# An antibody Fv against an Actinomycetes RNA-directed DNA polymerase

Our starting design is an antibody Fv that sits across two neighbouring parts of its target, an RNA-directed DNA polymerase from Actinomycetes, perhaps a single domain of it. The structures and binding effects we discuss are all computed, not measured.

Target: MSNPEQTKELVRRLLADTCEICQSSGEVEVHQIKALTELATFGEPLPDWTRIMRARRRKTLVVCRDCHDRVHHR

Starting design: VH: EVQLVESGGGLVQPGGSLRLSCAASGFTFYNYQISWVRQAPGKGLEWVASIWPEDGVKDYADSVKGRFTISADTSKNTAYLQMNSLRAEDTAVYYCARLDLMTFTFALWGQGTLVTVSS VL: DIQMTQSPSSLSASVGDRVTITCRASQDIYNYLAWYQQKPGKAPKLLIYSASSLQSGVPSRFSGSGSGTDFTLTISSLQPEDFATYYCQQDYSTPYTFGQGTKVEIK

The two are predicted to dock like this:
Amino acid sequence: MSNPEQTKELVRRLLADTCEICQSSGEVEVHQIKALTELATFGEPLPDWTRIMRARRRKTLVVCRDCHDRVHHR
Amino acid sequence: EVQLVESGGGLVQPGGSLRLSCAASGFTFYNYQISWVRQAPGKGLEWVASIWPEDGVKDYADSVKGRFTISADTSKNTAYLQMNSLRAEDTAVYYCARLDLMTFTFALWGQGTLVTVSS
Amino acid sequence: DIQMTQSPSSLSASVGDRVTITCRASQDIYNYLAWYQQKPGKAPKLLIYSASSLQSGVPSRFSGSGSGTDFTLTISSLQPEDFATYYCQQDYSTPYTFGQGTKVEIK
Repeated sequence: MSNPEQTKELVRRLLADTCEICQSSGEVEVHQIKALTELATFGEPLPDWTRIMRARRRKTLVVCRDCHDRVHHR
Repeated sequence: EVQLVESGGGLVQPGGSLRLSCAASGFTFYNYQISWVRQAPGKGLEWVASIWPEDGVKDYADSVKGRFTISADTSKNTAYLQMNSLRAEDTAVYYCARLDLMTFTFALWGQGTLVTVSS
Repeated sequence: DIQMTQSPSSLSASVGDRVTITCRASQDIYNYLAWYQQKPGKAPKLLIYSASSLQSGVPSRFSGSGSGTDFTLTISSLQPEDFATYYCQQDYSTPYTFGQGTKVEIK
């Protein structure tokens, strides 16, 4: 996100230092997508982490490295 | 051509039940969050419930939790609001709206359907 | 829950006037704010998203400003078709609350 206010909000989430998938503390990083439509395939089940992004209505997740590796493997 | 159409409103007694429908056309219903927003006569807008049709993730306003159930039938491109244990304060026009997935705002609304709860 | 407070509750203005409506959030909502217009008997119409971005098809006399807790909708030169009630809504977090509305009446 290039919007200053949305960047400010993301920094706050990074400073909270908590994985938004598993709730572990420490060493978090950002996963980002362009649009929530990237999360959907028509007629196919979505990975569980995509439901977290949808519920939060955000195109970013703040995640620990282990969860971030899982997101990339889909 | 893209549209939402609500139906199922009417007059019901307190304690009664009613099911509203929100029929979608002109877009891929499965991919979009659908919300219900209501407006009591002469009053403001109140968000009621939302659903993601693909995975069935739902959310409700506290004022309706335990009494209302949102659902979706992707084969019919239709969302539903099952309203039980209705009260006079549930009297409102009920709109359905589609969430824009880029901006997270409601640019697409139906025309609304009136629910009246009175003796 | 995040409370959204609009002011004024109503106003009367003449065609051509500059009209300003404010919306205050009970906590920081960054720029996660939308403005809607509603005419009697009609569904709401989105005007502004992300506090200041103009929705496609909305006349340029409408503008939004502000961030954090204080937001403003401005109509630079009021037109007869702008007679309506205006609502802000925060889309920062559930429950996605609306302001109570501001009714704009044309003299």

Numbering runs sequentially along each chain. The heavy chain covers target L36 and a basic stretch from R51 to K59. The light chain lies along the target's first helix, around E5, Q6, E9 and R12, and reaches across to R57 and R58. We compare each variant with the baseline, the best design so far.

## Heavy-chain E54S, light-chain Y32F and Y92S

The complex bearing these replacements is likely far looser than the starting one. In the baseline, heavy-chain E54 forms a salt bridge with target R54, while both tyrosines touch target E9, Y32 hydrogen-bonding to it and Y92 to R12. The variant has no reliable pose, so we cannot tell which change matters.

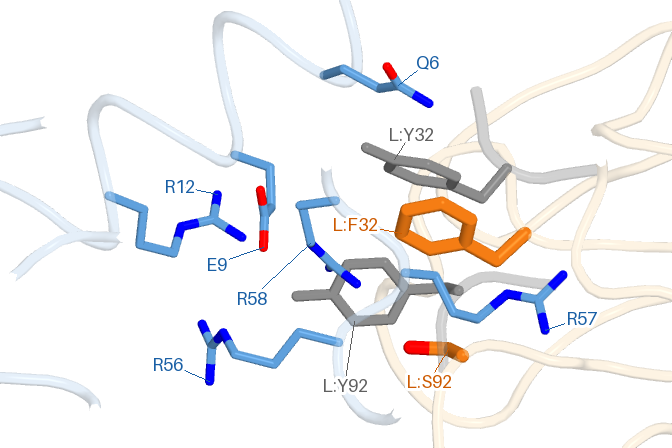
Light-chain Y32F and Y92S near target E9, R12 and R58, with old side chains gray, new ones orange and target residues blue. Dashes in these pictures mark polar contacts in a single prediction; the discussion ignores those that don't recur across predictions.

## Light-chain N31G, Y92D and S93D

This trio produces tighter predicted binding and becomes the baseline. Glycine gives up hydrogen bonds to target N3 and Q6. D92 trades the tyrosine's contacts for a salt bridge with target R58, while D93 makes no lasting contact. Elsewhere, light-chain D28 pairs with target K8 and the heavy-chain M102 backbone bonds to target K59. Better charge pairing may outweigh the losses.

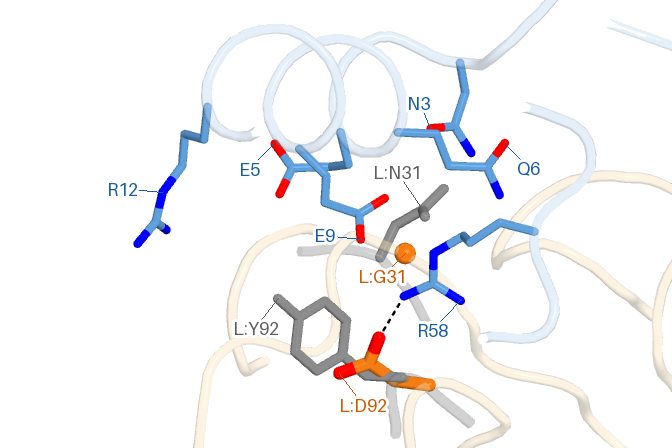
Light-chain N31G and Y92D beside target N3, Q6, R12 and R58.

## Heavy-chain W52Q and D55Q

With these glutamines, predicted binding comes out far weaker than the baseline's. In CDR-H2, W52 rests against target R54 and D55 pairs with R51 and R54. No dependable pose emerges, but losing both an aromatic face and a negative charge plausibly suits these arginines poorly.

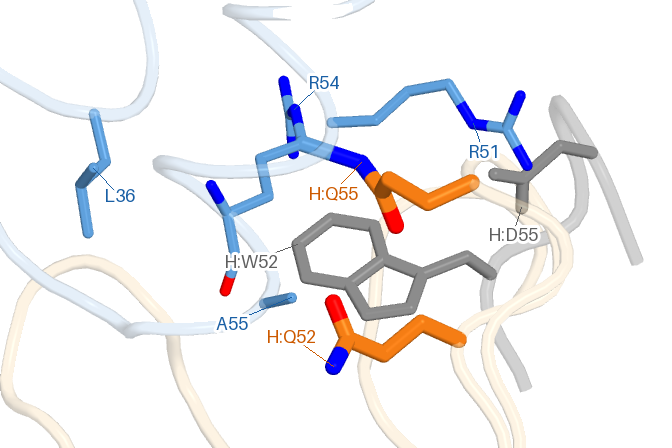
Heavy-chain W52Q and D55Q near target R51 and R54.

## Heavy-chain Y30R, light-chain D28F, G31R and Y96D

The predicted effect here is strongly unfavorable. The replacements remove heavy-chain Y30 from target G43 and E44, the light-chain D28 salt bridge to target K8, and the light-chain Y96 ring from target R57. They also put a long arginine beside the first helix. The pose is too uncertain to apportion blame.

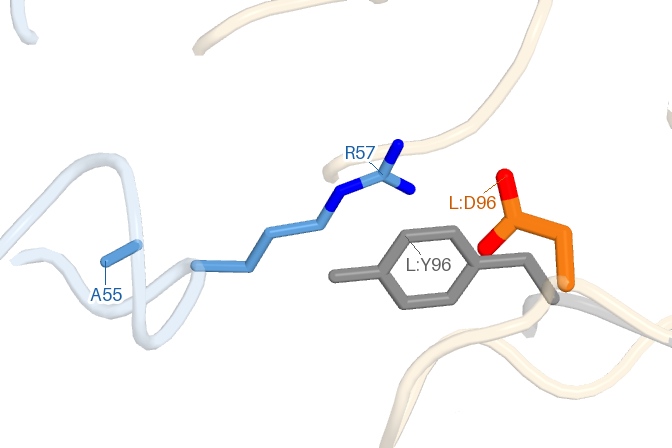
Light-chain Y96D, overlaid on the baseline pose, near target A55 and R57.

## Heavy-chain F104L and light-chain S52F

This complex is likely tighter than the baseline, and we keep both replacements. In CDR-H3, leucine retains target L36 and K59 but lets go of R57 and R58, and heavy-chain F106 now meets R57. In CDR-L2, phenylalanine reaches target N3 and E5, where serine had no stable contact. That extra covered surface may help.

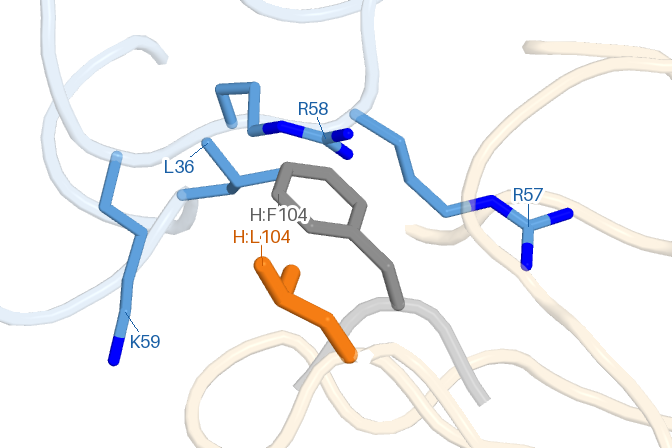
Heavy-chain F104L among target L36, R57, R58 and K59.

## Heavy-chain E54S and V57I

This pair gives tighter modelled binding and is carried forward. Serine surrenders the salt bridge to target R54, but the longer isoleucine reaches target R51 and A55, which valine was not holding. So that salt bridge looks dispensable, perhaps because heavy-chain D55 also serves the arginine.

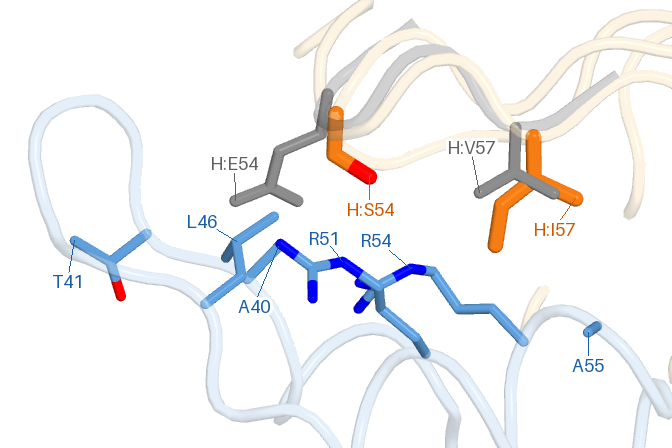
Heavy-chain E54S and V57I near target L46, R51, R54 and A55.

## Heavy-chain Y30T and L101F, light-chain Y32G and Y96Q

Here binding is expected to be much weaker than the baseline's. Heavy-chain Y30 only grazes the target, but L101 fits against target L36 and T37. Light-chain Y32 hydrogen-bonds to target E9 and R58, and Y96 lies against R57. Stripping those rings may be costly, though the model cannot place this variant reliably.

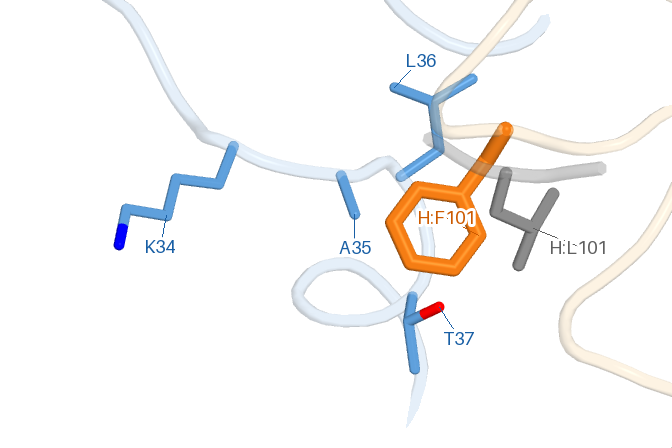
Heavy-chain L101F, overlaid on the baseline pose, beside target L36 and T37.

## Heavy-chain Y30R, N31E and D55E, light-chain S50G

These replacements are predicted to be highly unfavorable. Heavy-chain R30 finds target T41 and F42, and E31 remains peripheral. E55 keeps the salt bridge to target R54 but loses R51, while light-chain G50 loses the hydrogen bond to target Q6. Aspartate's shorter reach may be what lets it serve both arginines.

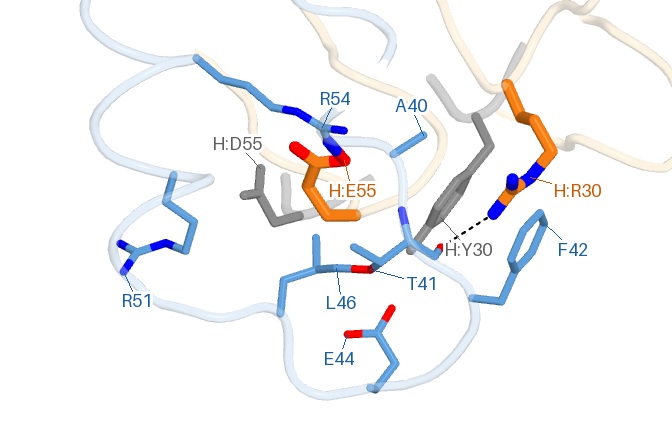
Heavy-chain D55E and Y30R near target T41, F42, R51 and R54.

## Heavy-chain F106L, light-chain S50R and S53L

The resulting complex is likely looser than the baseline. Heavy-chain L106 hardly reaches target R57, where phenylalanine made contact. Light-chain R50 still bonds to target Q6 but brings positive charge near K59, and L53 stays clear of the target. Lost packing and repulsion could both contribute.

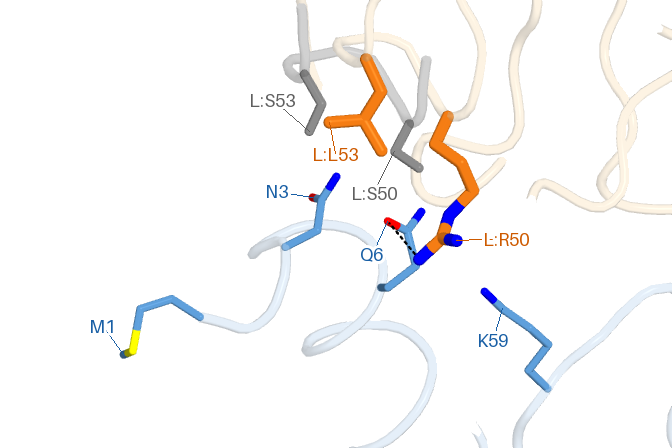
Light-chain S50R and S53L near target N3, Q6 and K59.

## Heavy-chain N31S and L104M, light-chain Y96E

Compared with the baseline, this variant produces far looser predicted binding. Heavy-chain S31 stays marginal, and M104 keeps target L36 and K59 while swapping R58 for R57. Light-chain E96 even gains a salt bridge to target R57. The contacts do not explain so large a drop.

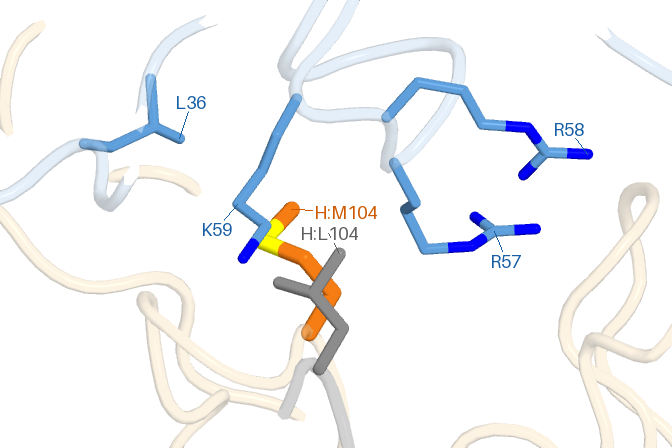
Heavy-chain L104M among target L36, R57, R58 and K59.

## Heavy-chain N31W and I57L, light-chain D28E and D92Q

With these, computed binding comes out stronger, giving us a new baseline. Heavy-chain W31 spreads over target A40, E44 and L46, where asparagine only brushed A40, and L57 adds target R54 to its contacts. Light-chain E28 loses the salt bridge to target K8. Light-chain Q92 replaces its salt bridge to target R58 with a hydrogen bond and no longer sets an acid beside E9. Broader packing and less repulsion are both plausible reasons.

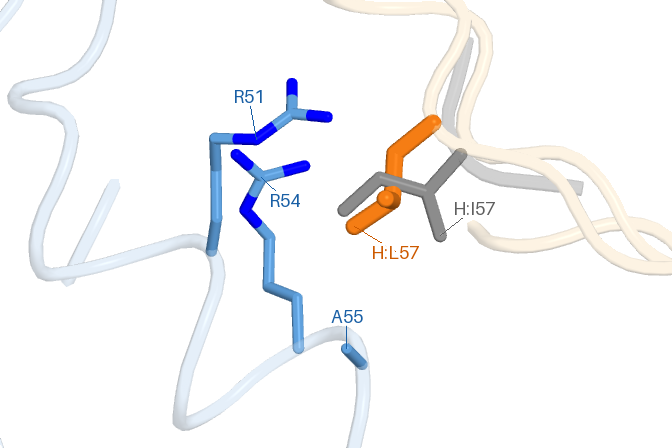
Heavy-chain I57L beside target R51, R54 and A55.

## Heavy-chain D55N and light-chain Y30F

The modelled effect is sharply unfavorable. Neutral heavy-chain N55 loses the salt bridges to target R51 and R54. Light-chain F30 still lies along the first helix but lacks the hydroxyl that bonded to target R12. Either loss could matter, and new light-chain contacts with target E9 and R12 apparently do not compensate.

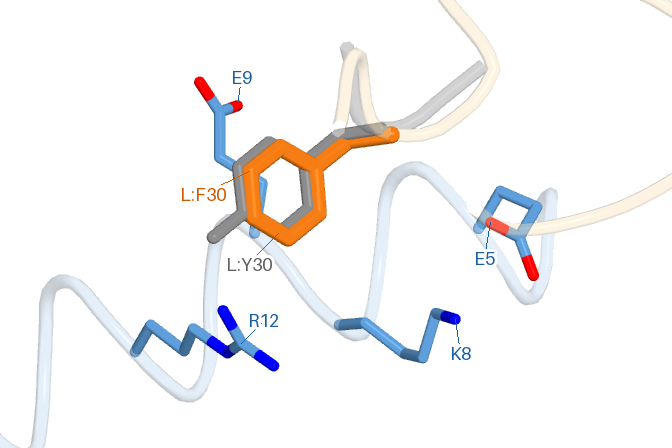
Light-chain Y30F along target K8, E9 and R12.

## Heavy-chain W52E and light-chain S53H

This complex is likely much looser than the baseline. Heavy-chain E52 touches target R54 without forming a salt bridge, and loses tryptophan's contact with L36 and its hydrogen bond to the R54 backbone. Light-chain H53 only skims the target's N-terminus, so the missing indole is the likelier cause.

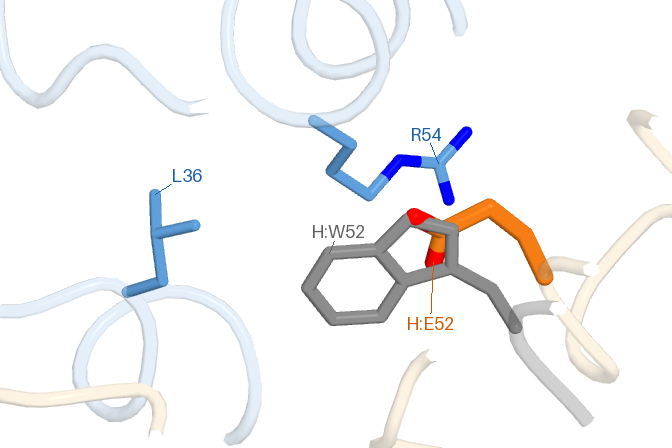
Heavy-chain W52E beside target L36 and R54.

## Heavy-chain Y30S, light-chain Y30K and Y32F

These replacements produce far looser expected binding, with no trustworthy pose. Heavy-chain Y30 normally touches target E44. The CDR-L1 tyrosines hydrogen-bond to the target, Y30 to R12 and Y32 to E9 and R58. Phenylalanine has no hydroxyl to offer, and lysine could be repelled by target K8 and R12.

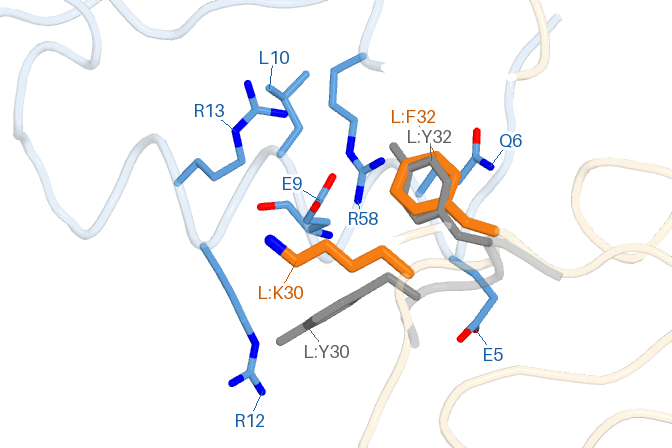
Light-chain Y32F and Y30K, overlaid on the baseline pose, near target E9, R12 and R58.

## Heavy-chain S50D and light-chain Y32L

With this pair, predicted binding is much weaker than the baseline's. Heavy-chain S50 hydrogen-bonds to target R57, where aspartate might seem a natural fit. Leucine, however, cannot reproduce the bonds from light-chain Y32 to target E9 and R58. The placement is again uncertain, as in every variant lacking this tyrosine.

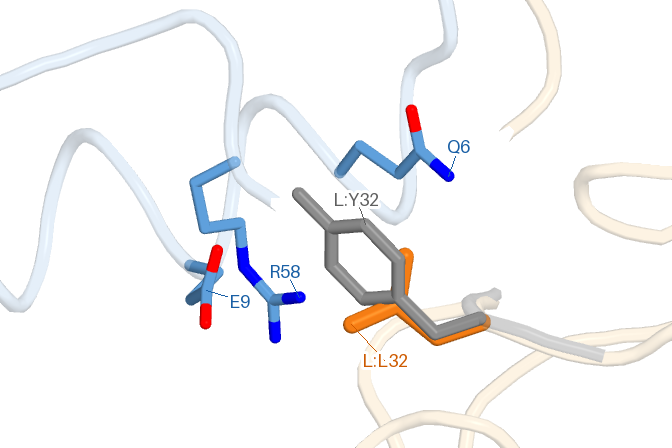
Light-chain Y32L, overlaid on the baseline pose, near target Q6, E9 and R58.

## Heavy-chain L99W and L101V, light-chain Y96D

The prediction for this set is strongly unfavorable. Heavy-chain W99 adds contact with target L36, and light-chain D96 pairs with target R57. But heavy-chain V101 loses target T37 and the backbone hydrogen bond to L36, and neighbouring M102 loses its bond to target K59. CDR-H3 may be pushed out of its fit.

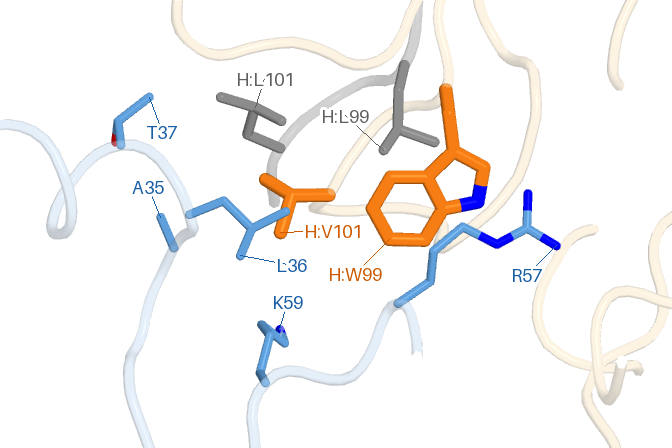
Heavy-chain L101V and L99W near target L36, T37, R57 and K59.

## Heavy-chain Y30L, S54K and M102D, light-chain F52H

This complex is likely looser than the baseline. Heavy-chain K54 and D102 gain salt bridges to target E44 and K59, respectively. Meanwhile heavy-chain L30 loses target E44, and light-chain H52 scarcely meets target N3 and E5. Exposed salt bridges compete with water and may not repay the lost aromatic contacts.

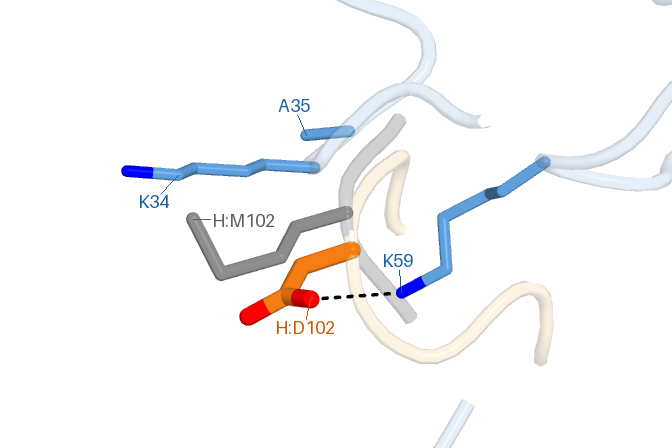
Heavy-chain M102D near target K34, A35 and K59.

## Heavy-chain S35P, S54R, L99R and L101D

Against the baseline, these produce far looser modelled binding. R54 in the heavy chain pairs with target E44, and D101 hydrogen-bonds to target L36 and T37. Yet heavy-chain R99 puts positive charge against target R57, and heavy-chain Q33 loses its bond to that arginine. P35 makes no contact but could distort the backbone. Repulsion and lost hydrophobic packing are reasonable suspects.

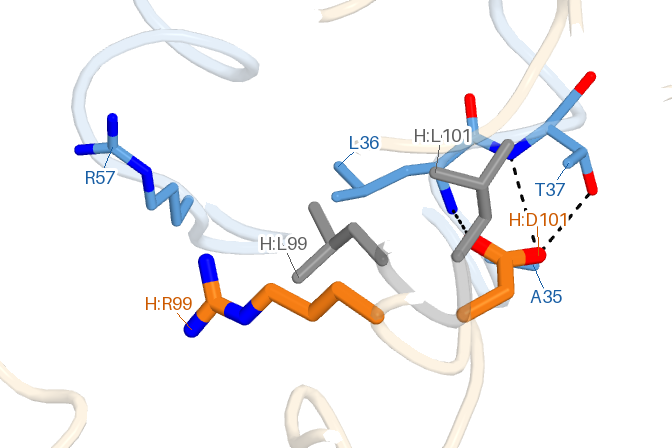
Heavy-chain L101D and L99R beside target L36, T37 and R57.

## What this target wants

Our best design carries heavy-chain N31W, E54S, V57L and F104L, with light-chain D28E, N31G, S52F, Y92Q and S93D. It has a confidently modelled interface and is predicted to bind far more tightly than the start.

Final design: VH: EVQLVESGGGLVQPGGSLRLSCAASGFTFYWYQISWVRQAPGKGLEWVASIWPSDGLKDYADSVKGRFTISADTSKNTAYLQMNSLRAEDTAVYYCARLDLMTLTFALWGQGTLVTVSS VL: DIQMTQSPSSLSASVGDRVTITCRASQEIYGYLAWYQQKPGKAPKLLIYSAFSLQSGVPSRFSGSGSGTDFTLTISSLQPEDFATYYCQQDQDTPYTFGQGTKVEIK

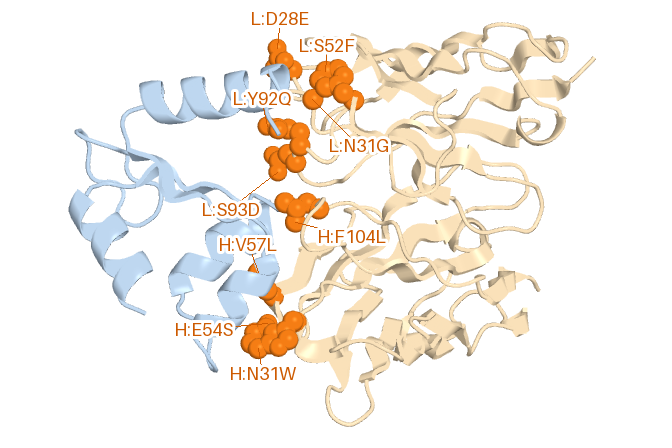
The whole final complex, with the target pale blue, the binder pale orange and side chains that differ from the start as orange spheres.

Because replacements always came in groups, each preference is an inference. On the heavy chain, the predictions favor tryptophan at 52 and aspartate at 55 for target R51 and R54, with leucine at 57 alongside and tryptophan at 31 over target A40, E44 and L46. Around target L36 and R57, they favor leucines at heavy-chain 99, 101 and 104 and phenylalanine at 106.

On the light chain, they favor tyrosines at 30 and 32, whose hydroxyls bond to target R12, E9 and R58, and another at 96 against R57. Serine at 50 and phenylalanine at 52 suit the start of the target's first helix, and neutral glutamine at 92 suits the spot between target E9 and R58.

The predictions argue against removing those light-chain tyrosines, altering heavy-chain W52 or D55, or placing positive charge beside target R57 or K59. And although this surface is rich in arginine, they do not favor trading well-fitted rings and leucines for extra salt bridges.